# Antibody mutations against a cellobiose-specific IIB component

A site that mixes long, positively charged side chains with an exposed tyrosine and polar amides poses a problem of balance. A binder has to cover the nonpolar surfaces while finding partners for the charged and polar groups it takes out of water. Here that site lies on the PTS system cellobiose-specific IIB component from Erysipelotrichales, and the binder is an antibody Fv. All structures are computed models, and all binding effects are predicted from them rather than measured.

Target sequence: MNILLVCACGASTSILVEAMKNALTESEADWFIEAKSIQEVKESVGKYDVILMAPQIRYQRKMLEEIAAPYDIRVLDIDSVAYGTCNGEKILNSVRSL

Starting design: VH: EVQLVESGAEVKKPGSSVKVSCKASGYTLTDYWMHWVRQAPGQGLEWMGGIDPDRDKAYYAQKFQGRVTITADESTSTAYMELSSLRSEDTAVYYCARPTQGDDPDEDVWGQGTTVTVSS VL: QSALTQPASVSGSLGQSVTISCTGTSSDIGRFGKVSWYQQHPGKAPNLMIYENKRPSGVSNRFSGSKSGNTASLTISGLQAEDEADYYCSSVTIEGEWVFGGGTKLTVL

Backbone model:
């Protein structure tokens, strides 16, 4: 599972990516998680299986879905409370339920 | 030309509800979020919430959670904001707004505002 | 209470420049949000003047926006009488809430 988290900028997203990595189980050990800003993602998304959209950029959902559509990639909202509290487990549950 | 036209002024008693409409024209309602922002007399702008009409999913400011309901009707190109349990401090001008979602500042559009007066 | 802090008032003389500041927490401006600036004349809806560093069509190039650290600034050069208005900054929090500054009244002397 290759997971892309899309955000407005990088710093707090790095903390969340680490919280998500720390919440992975043994069966999820090969999962790849990284973050990009909305500007960076305009370049390429082809290697990812799912995109997680930060609450701060959710107003740009349609643009992100247009970028993802050629690759058949799901775009999922990140829960606002989970994002604000860096709850990596709760965010991963959205991916686990696909 | 994109326009947002709101319903007329309202006078309400404390404890009642108000429902303000926002008729969108010149674009497809489901292409953009719609937000509601209020302004009490002599006060600043206060975001109440917004809706993604494409998914029919609304989000509310914590202050208004439980009192505000935001909806959209694609068939009539109209968004609605309903505020319940009105108090005198809810006296304000209520705006619908379509702020910029991408990188184009020309996407920003506001309604003319609806004055709601709450008095005994 | 406003999540973004602006001065209550600023003033400047015709033809001069003024700068209005907008300071927030790290969750509002400094790390995560694009900043918008709105002008509001009495009895009118807010009018977008700056979206980050971009101007809508029809907005004079006398208006410019910048951001450094946790503070955004609106600069108005060549002040004119019609610039006398209230000015609001806004941003989106990391939780996705749209927030406004408390507003700044600009007086043109």
């Amino acid at each position: 599972m290759n997971i892309l988290l899309v955000c407005a900028c990088g710093a707090s997203t790095s903390i969340l990516v680490e919280a998500m990595k720390n919440a992975l189980t043994e069966s999820e050990a090969d999962w790849f998680i990284e973050a990009k800003s909305i500007q960076e993602v305009k370049e390429s998304v082809g290697k990812y299986d799912v995109i997680l959209m930060a609450p701060q950029i959710r107003y740009q959902r349609k643009m992100l879905e247009e970028i993802a559509a050629p690759y058949d990639i799901r775009v999922l909202d990140i829960d606002s409370v989970a994002y604000g509290t860096c709850n990596g487990e709760k965010i991963l549950n959205s991916v686990r339920s696909l | 030309e994109v326009q947002l036209v709101e319903s007329g002024a309202e006078v309400k008693k404390p404890g009642s509800s108000v429902k303000v409409s926002c008729k969108a024209s010149g674009y497809t309602l489901t292409d953009y979020w719609m937000h509601w922002v209020r302004q009490a007399p002599g006060q600043g702008l206060e975001w109440m919430g917004g809706i993604d009409p494409d998914r029919d999913k609304a989000y509310y400011a914590q202050k208004f959670q439980g009192r505000v309901t935001i909806t959209a009707d694609e068939s009539t190109s109209t968004a609605y904001m309903e505020l319940s349990s009105l108090r005198s401090e809810d006296t304000a001008v209520y705006y619908c707004a379509r702020p910029t979602q991408g990188d184009d500042p020309d996407e920003d559009v506001w309604g003319q505002g609806t004055t709601v007066t709450v008095s005994s | 209470q406003s999540a973004l802090t602006q001065p209550a008032s600023v003033s400047g003389s015709l033809g001069q420049s003024v700068t209005i500041s907008c300071t927030g927490t790290s969750s509002d401006i400094g790390r995560f949000g694009k900043v918008s600036w709105y002008q509001q004349h009495p009895g009118k809806a807010p009018n977008l003047m700056i979206y980050e560093n971009k101007r809508p069509s029809g907005v004079s190039n006398r208006f410019s926006g910048s951001k450094s650290g946790n503070t955004a600034s609106l600069t108005i050069s060549g002040l004119q009488a019609e610039d006398e208005a209230d000015y609001y900054c806004s941003s989106v929090t990391i939780e996705g809430e749209w927030v406004f500054g408390g507003g700044t009244k600009l007086t043109v002397l």

Numbering runs sequentially along each chain, without an antibody scheme. Binder residues are marked heavy or light. Each step mutates the running best, initially the starting design, and is compared with it. Mutations come in pairs, so each outcome belongs to the pair.

Step 1. Heavy R55->D replaces a CDR-H2 arginine that rests against target R61, despite their like charges, and forms a salt bridge with target D77. Light G33->L enlarges a glycine that grazes target Q56. The variant is predicted to bind much more weakly and is dropped. It has no reliable pose, but aspartate plausibly repels target D77.

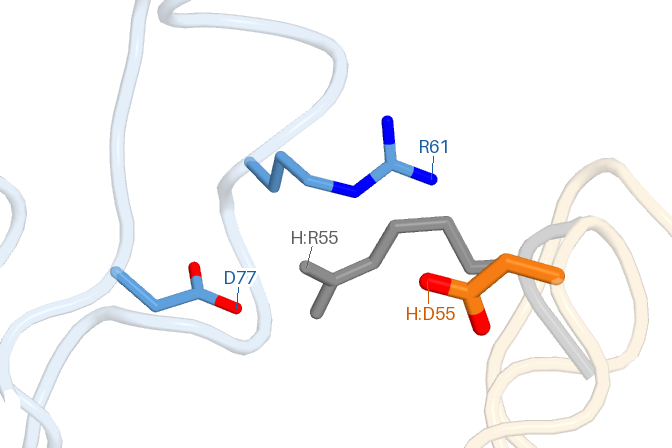
Heavy R55->D is laid onto the earlier pose, with the old side chain gray, the new one orange, and target R61 and D77 blue. Each close-up shows one of several predicted models, with close polar atoms joined by dashes; a bond that most other predictions lack is treated as absent in the text.

Step 2. Heavy D31->E and heavy R55->K alter the salt-bridge partners of target K62 and D77, respectively. A large loss is predicted. The new contacts are uncertain, but with both charges preserved, the result suggests that reach and shape matter too.

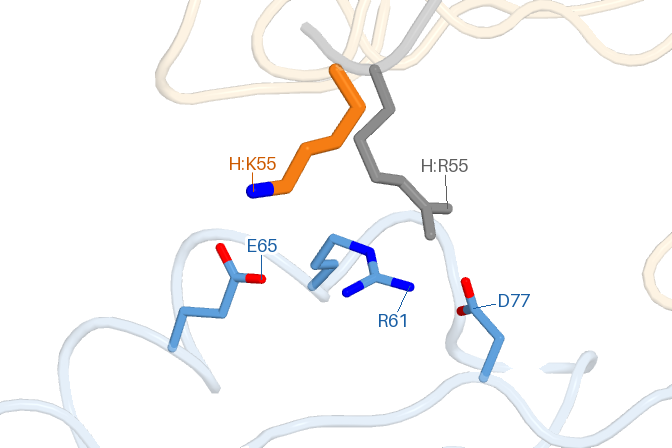
Heavy R55->K is shown with target R61, E65 and D77.

Step 3. Heavy D31->L removes the acid paired with target K62, and heavy Y59->E replaces a ring lying against target R58. Predicted binding is much weaker, and the variant cannot be placed with confidence. An acid near arginine apparently does not make up for removing both a ring and a salt bridge.

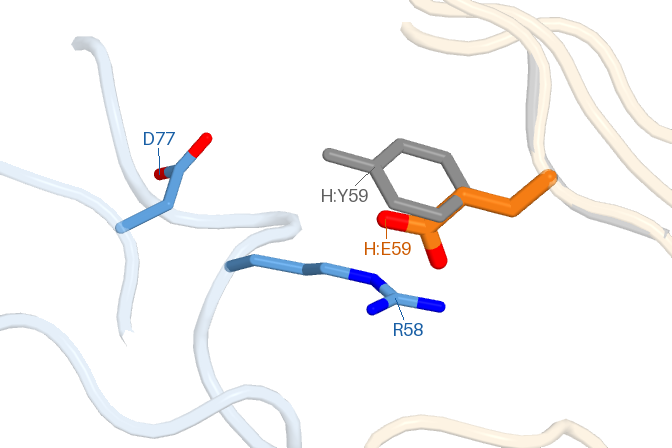
Heavy Y59->E is overlaid on the earlier pose beside target R58 and D77.

Step 4. Heavy W33->S shrinks the tryptophan covering target R58 and Y59, while heavy D52->F replaces an acid paired with target R61. The result is a large predicted loss. No dependable pose emerges, though serine is unlikely to cover what an indole does, and phenylalanine cannot form a salt bridge.

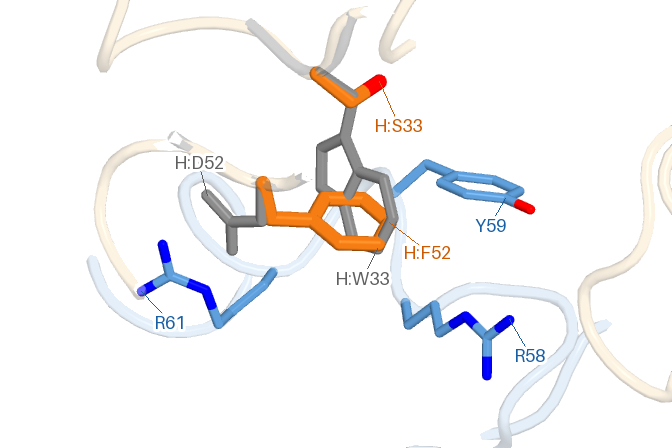
Heavy W33->S and heavy D52->F are laid onto the earlier pose with target R58, Y59 and R61.

Step 5. Heavy R55->Y changes the arginine touching target R61 and D77. Light V92->N changes a valine that nestles against target Q56 and Y59 and hydrogen-bonds to the former through its backbone. The variant is predicted to bind more weakly. Its geometry is unresolved, and either the missing charge or the more polar CDR-L3 side chain could be responsible.

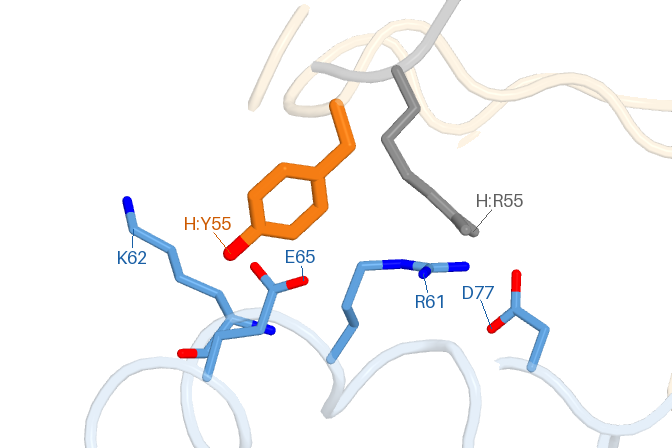
Heavy R55->Y appears with target R61, K62, E65 and D77.

Step 6. Heavy D103->P replaces the CDR-H3 acid paired with target K42, and light I94->L reshapes a side chain resting on target Y83. Much weaker binding is predicted, with no trustworthy pose. Proline removes the charge and restricts the backbone, which may distort the loop.

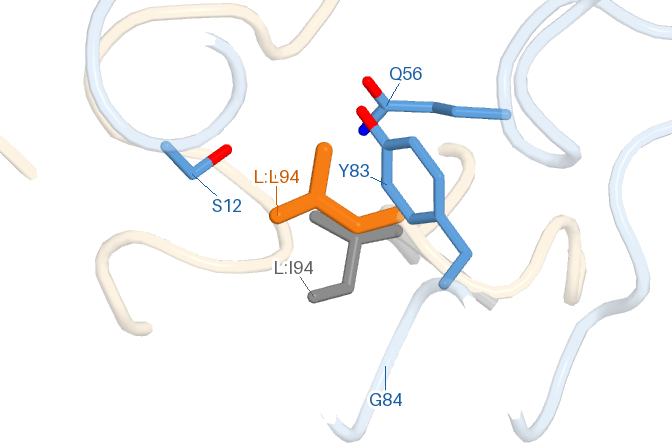
Light I94->L is overlaid on the earlier pose with target S12, Q56, Y83 and G84.

Step 7. Heavy D52->Y removes an acid paired with target R61, and heavy Y59->R replaces the ring against target R58. The predicted loss is large. Although the new contacts are unknown, making CDR-H2 more positive probably suits these arginines poorly.

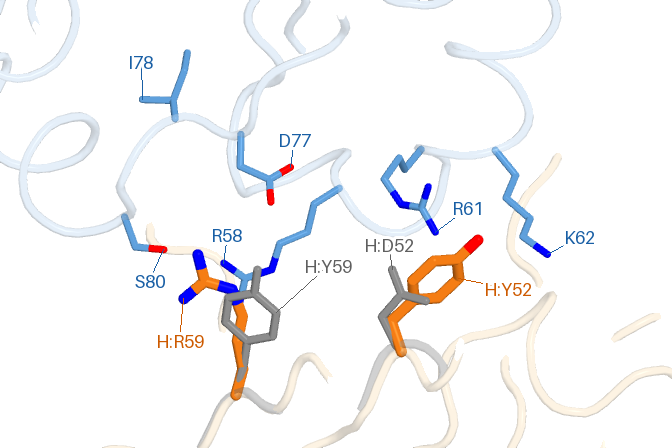
Heavy Y59->R and heavy D52->Y are laid onto the earlier pose near target R58, R61, K62 and D77.

Step 8. Heavy T30->Q and light E95->H change residues whose backbones hydrogen-bond to target K62 and S80, respectively. This variant is predicted to bind more weakly. Backbone bonds need not depend on the side chain, and without a reliable pose the cause stays unclear.

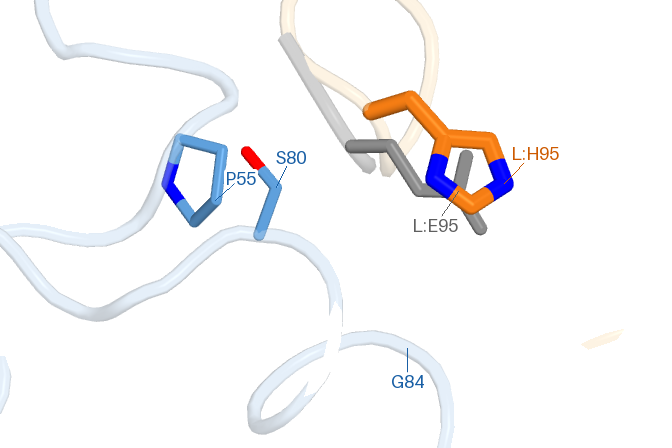
Light E95->H is shown with target P55, S80 and G84.

Step 9. Light G33->K enlarges the glycine beside target Q56, and light I94->T shortens the side chain on target Y83. A large predicted loss follows, with no settled pose. Both replacements of light G33 accompany large losses, hinting at limited room, though neither is tested alone.

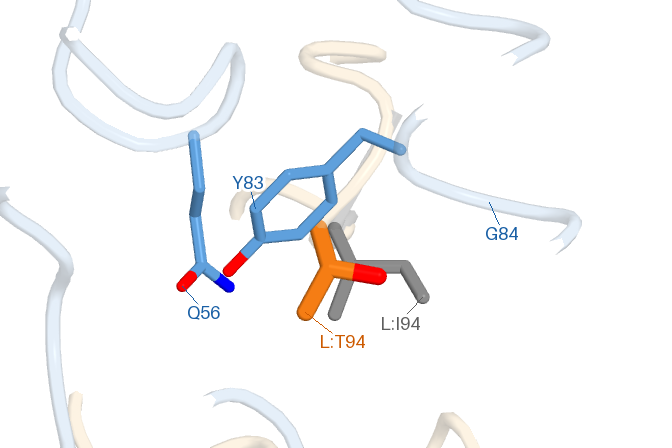
Light I94->T is overlaid on the earlier pose with target Q56, Y83 and G84.

Step 10. Heavy R55->S and heavy D103->I replace the salt-bridge partners of target D77 and K42. The variant is predicted to bind much more weakly, so the starting design remains the running best. Its placement is uncertain, but giving up both charge pairs is a plausible cause.

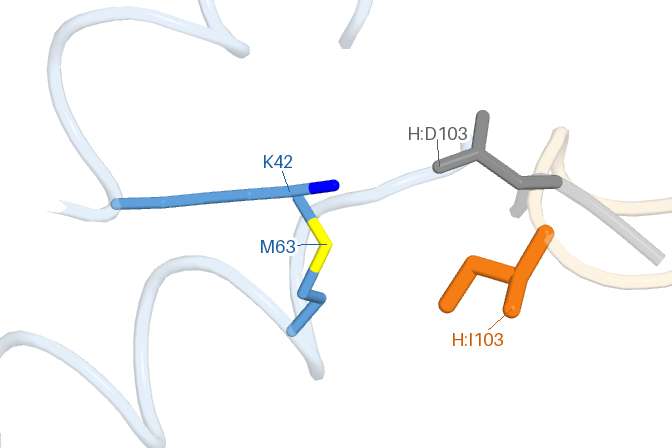
Heavy D103->I is laid onto the earlier pose beside target K42 and M63.

Step 11. Heavy G102->S changes a glycine grazing target Q60, and light R31->G removes a side chain lying against target S12. The variant is predicted to bind more tightly and becomes the running best. The serine only brushes target Q60 and M63, and the new glycine has no stable contact. Elsewhere, heavy D103 gains a hydrogen bond to target Q60, and the light S27 backbone gains one to target Q56. Light F32 trades packing on target Q56 for A8, while heavy Q101 loses its hold on target Y59. The benefit may therefore come indirectly, from the loops resettling.

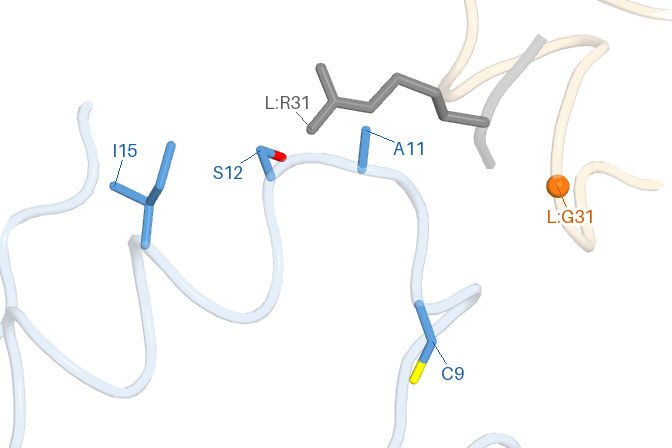
Light R31->G appears with target C9, A11, S12 and I15.

Step 12. Heavy T30->S changes the residue whose backbone bonds to target K62, and heavy D52->Y replaces an acid paired with target R61. Weaker binding is predicted. The serine makes no lasting contact, and the tyrosine lies against target R61 without balancing its charge. Heavy D54 loses its packing and salt bridge with target K62, and heavy R55 no longer rests on target R61, suggesting that the ring disturbs its neighbours.

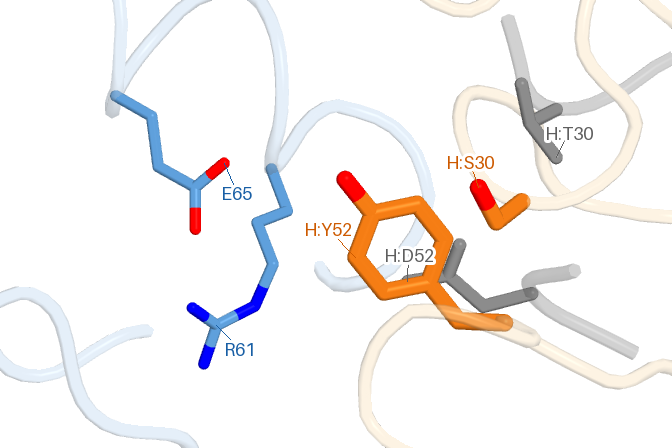
Heavy D52->Y and heavy T30->S are shown with target R61 and E65.

Step 13. Heavy Q101->G changes a residue whose backbone bonds to target Q60. Light G96->K changes the glycine whose backbone bonds to target R58 and Y59. The outcome is a large predicted loss, with no reliable pose. Glycine allows close approach and unusual backbone angles, so lysine may crowd CDR-L3, while the new glycine may loosen CDR-H3.

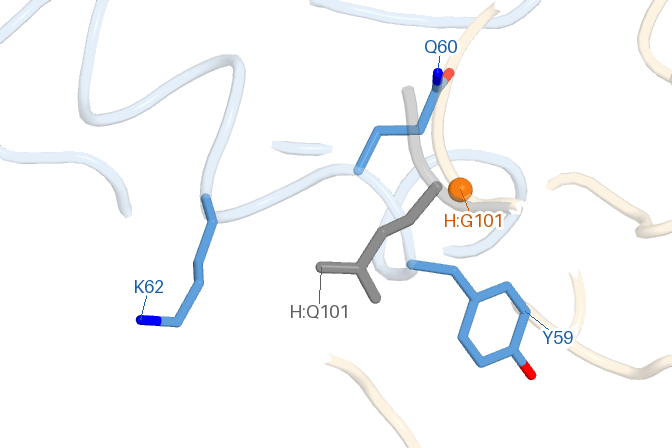
Heavy Q101->G is overlaid on the earlier pose with target Y59, Q60 and K62.

Step 14. Heavy H35->Y enlarges a ring set against target Y59, and light K34->Q replaces a lysine skimming target Q39 and Q60. The variant is predicted to bind more weakly. The glutamine hydrogen-bonds to target Y59 and heavy Q101 regains packing there, but the new tyrosine hardly touches it. The hydrogen bonds gained in step 11 vanish, as does a contact between light F32 and target S37. The new bond seems not to repay these disruptions.

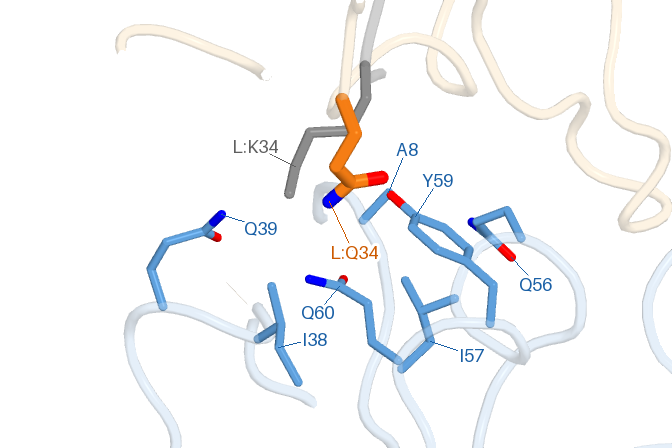
Light K34->Q appears among target residues including Q39, Q56, Y59 and Q60.

Step 15. Heavy T30->E changes the residue backbone-bonded to target K62. Heavy R55->Y replaces the arginine that lies on target R61 and now pairs with both target E65 and D77. A loss is predicted. The glutamate finds no steady partner, while the tyrosine keeps the packing and hydrogen-bonds to target E65. Light F32 also shifts from target S37 to C9. A neutral hydrogen bond is probably a poor exchange for the salt bridges.

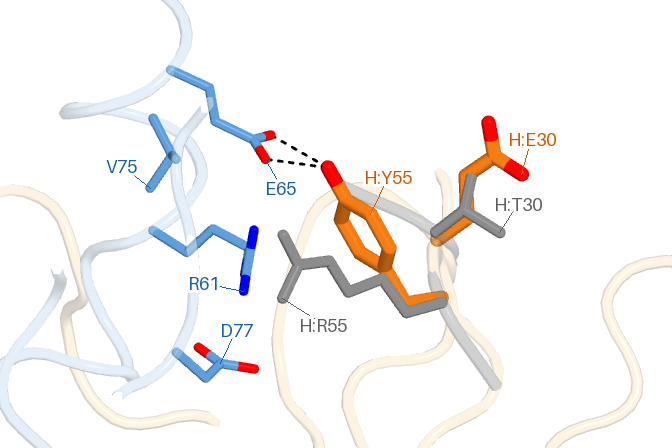
Heavy R55->Y and heavy T30->E are shown with target R61, E65, V75 and D77.

Step 16. Light F32->G removes a ring touching target A8 and S37, and light E95->L changes the residue backbone-bonded to target S80. The pair brings a predicted gain and is carried forward. The glycine only skims target A8, G10 and Q56, and the leucine brushes target P55, R58, S80 and G84. Light S27 loses its bond to target Q56, and light I94 its packing on target Y83. These contacts do not explain the gain.

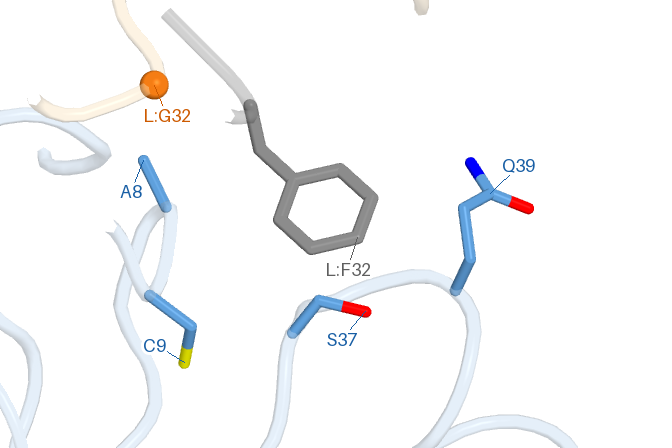
Light F32->G appears with target A8, C9, S37 and Q39.

Step 17. Light V92->S replaces the valine against target Q56 and Y59, and light L95->S replaces the lightly touching leucine just introduced. Binding is predicted to weaken. Light S92 keeps its backbone bond to target Q56 but loses the packing, while light S95 restores the backbone bond to target S80. Target Y59 loses contacts with heavy H35 and light G96 and gains others with heavy Q101 and D103. The backbones of light G30 and target A11 also bond. As step 5 hints, nonpolar packing at light position 92 may be hard to replace.

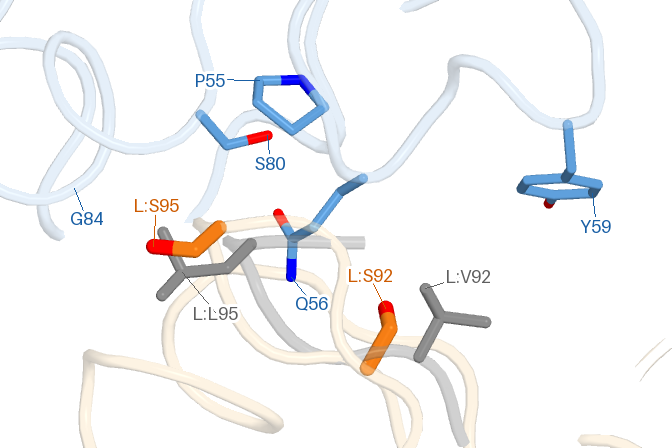
Light L95->S and light V92->S are shown with target P55, Q56, Y59, S80 and G84.

Step 18. Heavy P99->L changes a proline with no stable target contact, and light W98->I replaces a tryptophan grazing target Y59. The variant is predicted to bind more tightly and becomes the running best. The leucine likewise has no stable contact, but the isoleucine fits against target Y59, and the light D28 backbone bonds to target Q56. Target K62 loses its salt bridge with heavy D31 and its packing with heavy D54, and heavy D103 loses its bond to target Q60. A closer fit around the target tyrosine may outweigh these losses, though freeing the CDR-H3 backbone could also contribute.

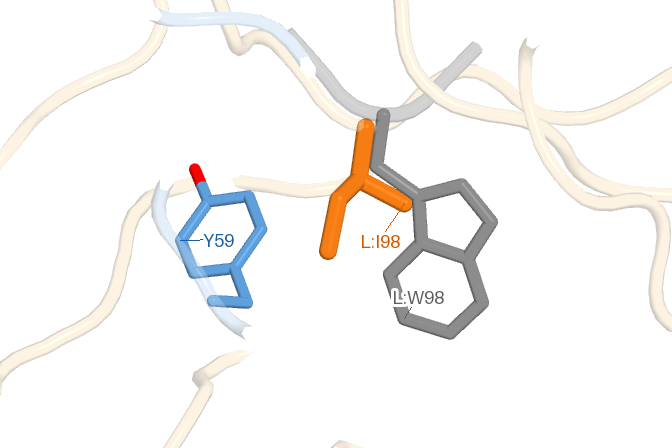
Light W98->I appears beside target Y59.

The overall best design carries heavy P99->L and G102->S with light R31->G, F32->G, E95->L and W98->I. It is predicted to bind much more tightly than the start, and its interface is modelled with confidence.

Final design: VH: EVQLVESGAEVKKPGSSVKVSCKASGYTLTDYWMHWVRQAPGQGLEWMGGIDPDRDKAYYAQKFQGRVTITADESTSTAYMELSSLRSEDTAVYYCARLTQSDDPDEDVWGQGTTVTVSS VL: QSALTQPASVSGSLGQSVTISCTGTSSDIGGGGKVSWYQQHPGKAPNLMIYENKRPSGVSNRFSGSKSGNTASLTISGLQAEDEADYYCSSVTILGEIVFGGGTKLTVL

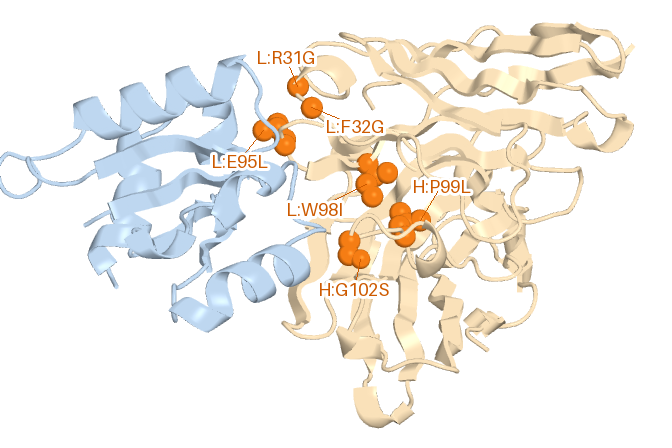
The final complex has the target in pale blue, the binder in pale orange, and side chains that differ from the start as orange spheres.

The predictions favor an interface centred on target R58 and Y59. Rings at heavy W33, H35 and Y59 and branched nonpolar side chains at light V92 and I98 supply the packing. Backbone hydrogen bonds meet the nearby polar groups, from the compact light G96 to target R58 and Y59, and from light D28 and V92 to target Q56.

Beside this centre, they favor arginine at heavy position 55 to pair with target D77, while the acid of heavy D54 and the backbone of heavy T30 hold target K62. Aspartate at heavy position 52 fares better than aromatic replacements, although its salt bridge is not among the final contacts. Light positions 31 and 32 can do without large side chains.

With the caution that no mutation is tested alone, the predictions argue against replacing heavy R55 or the central rings, making light position 92 polar, removing the acid at heavy position 103, or adding bulk at light G33 or G96.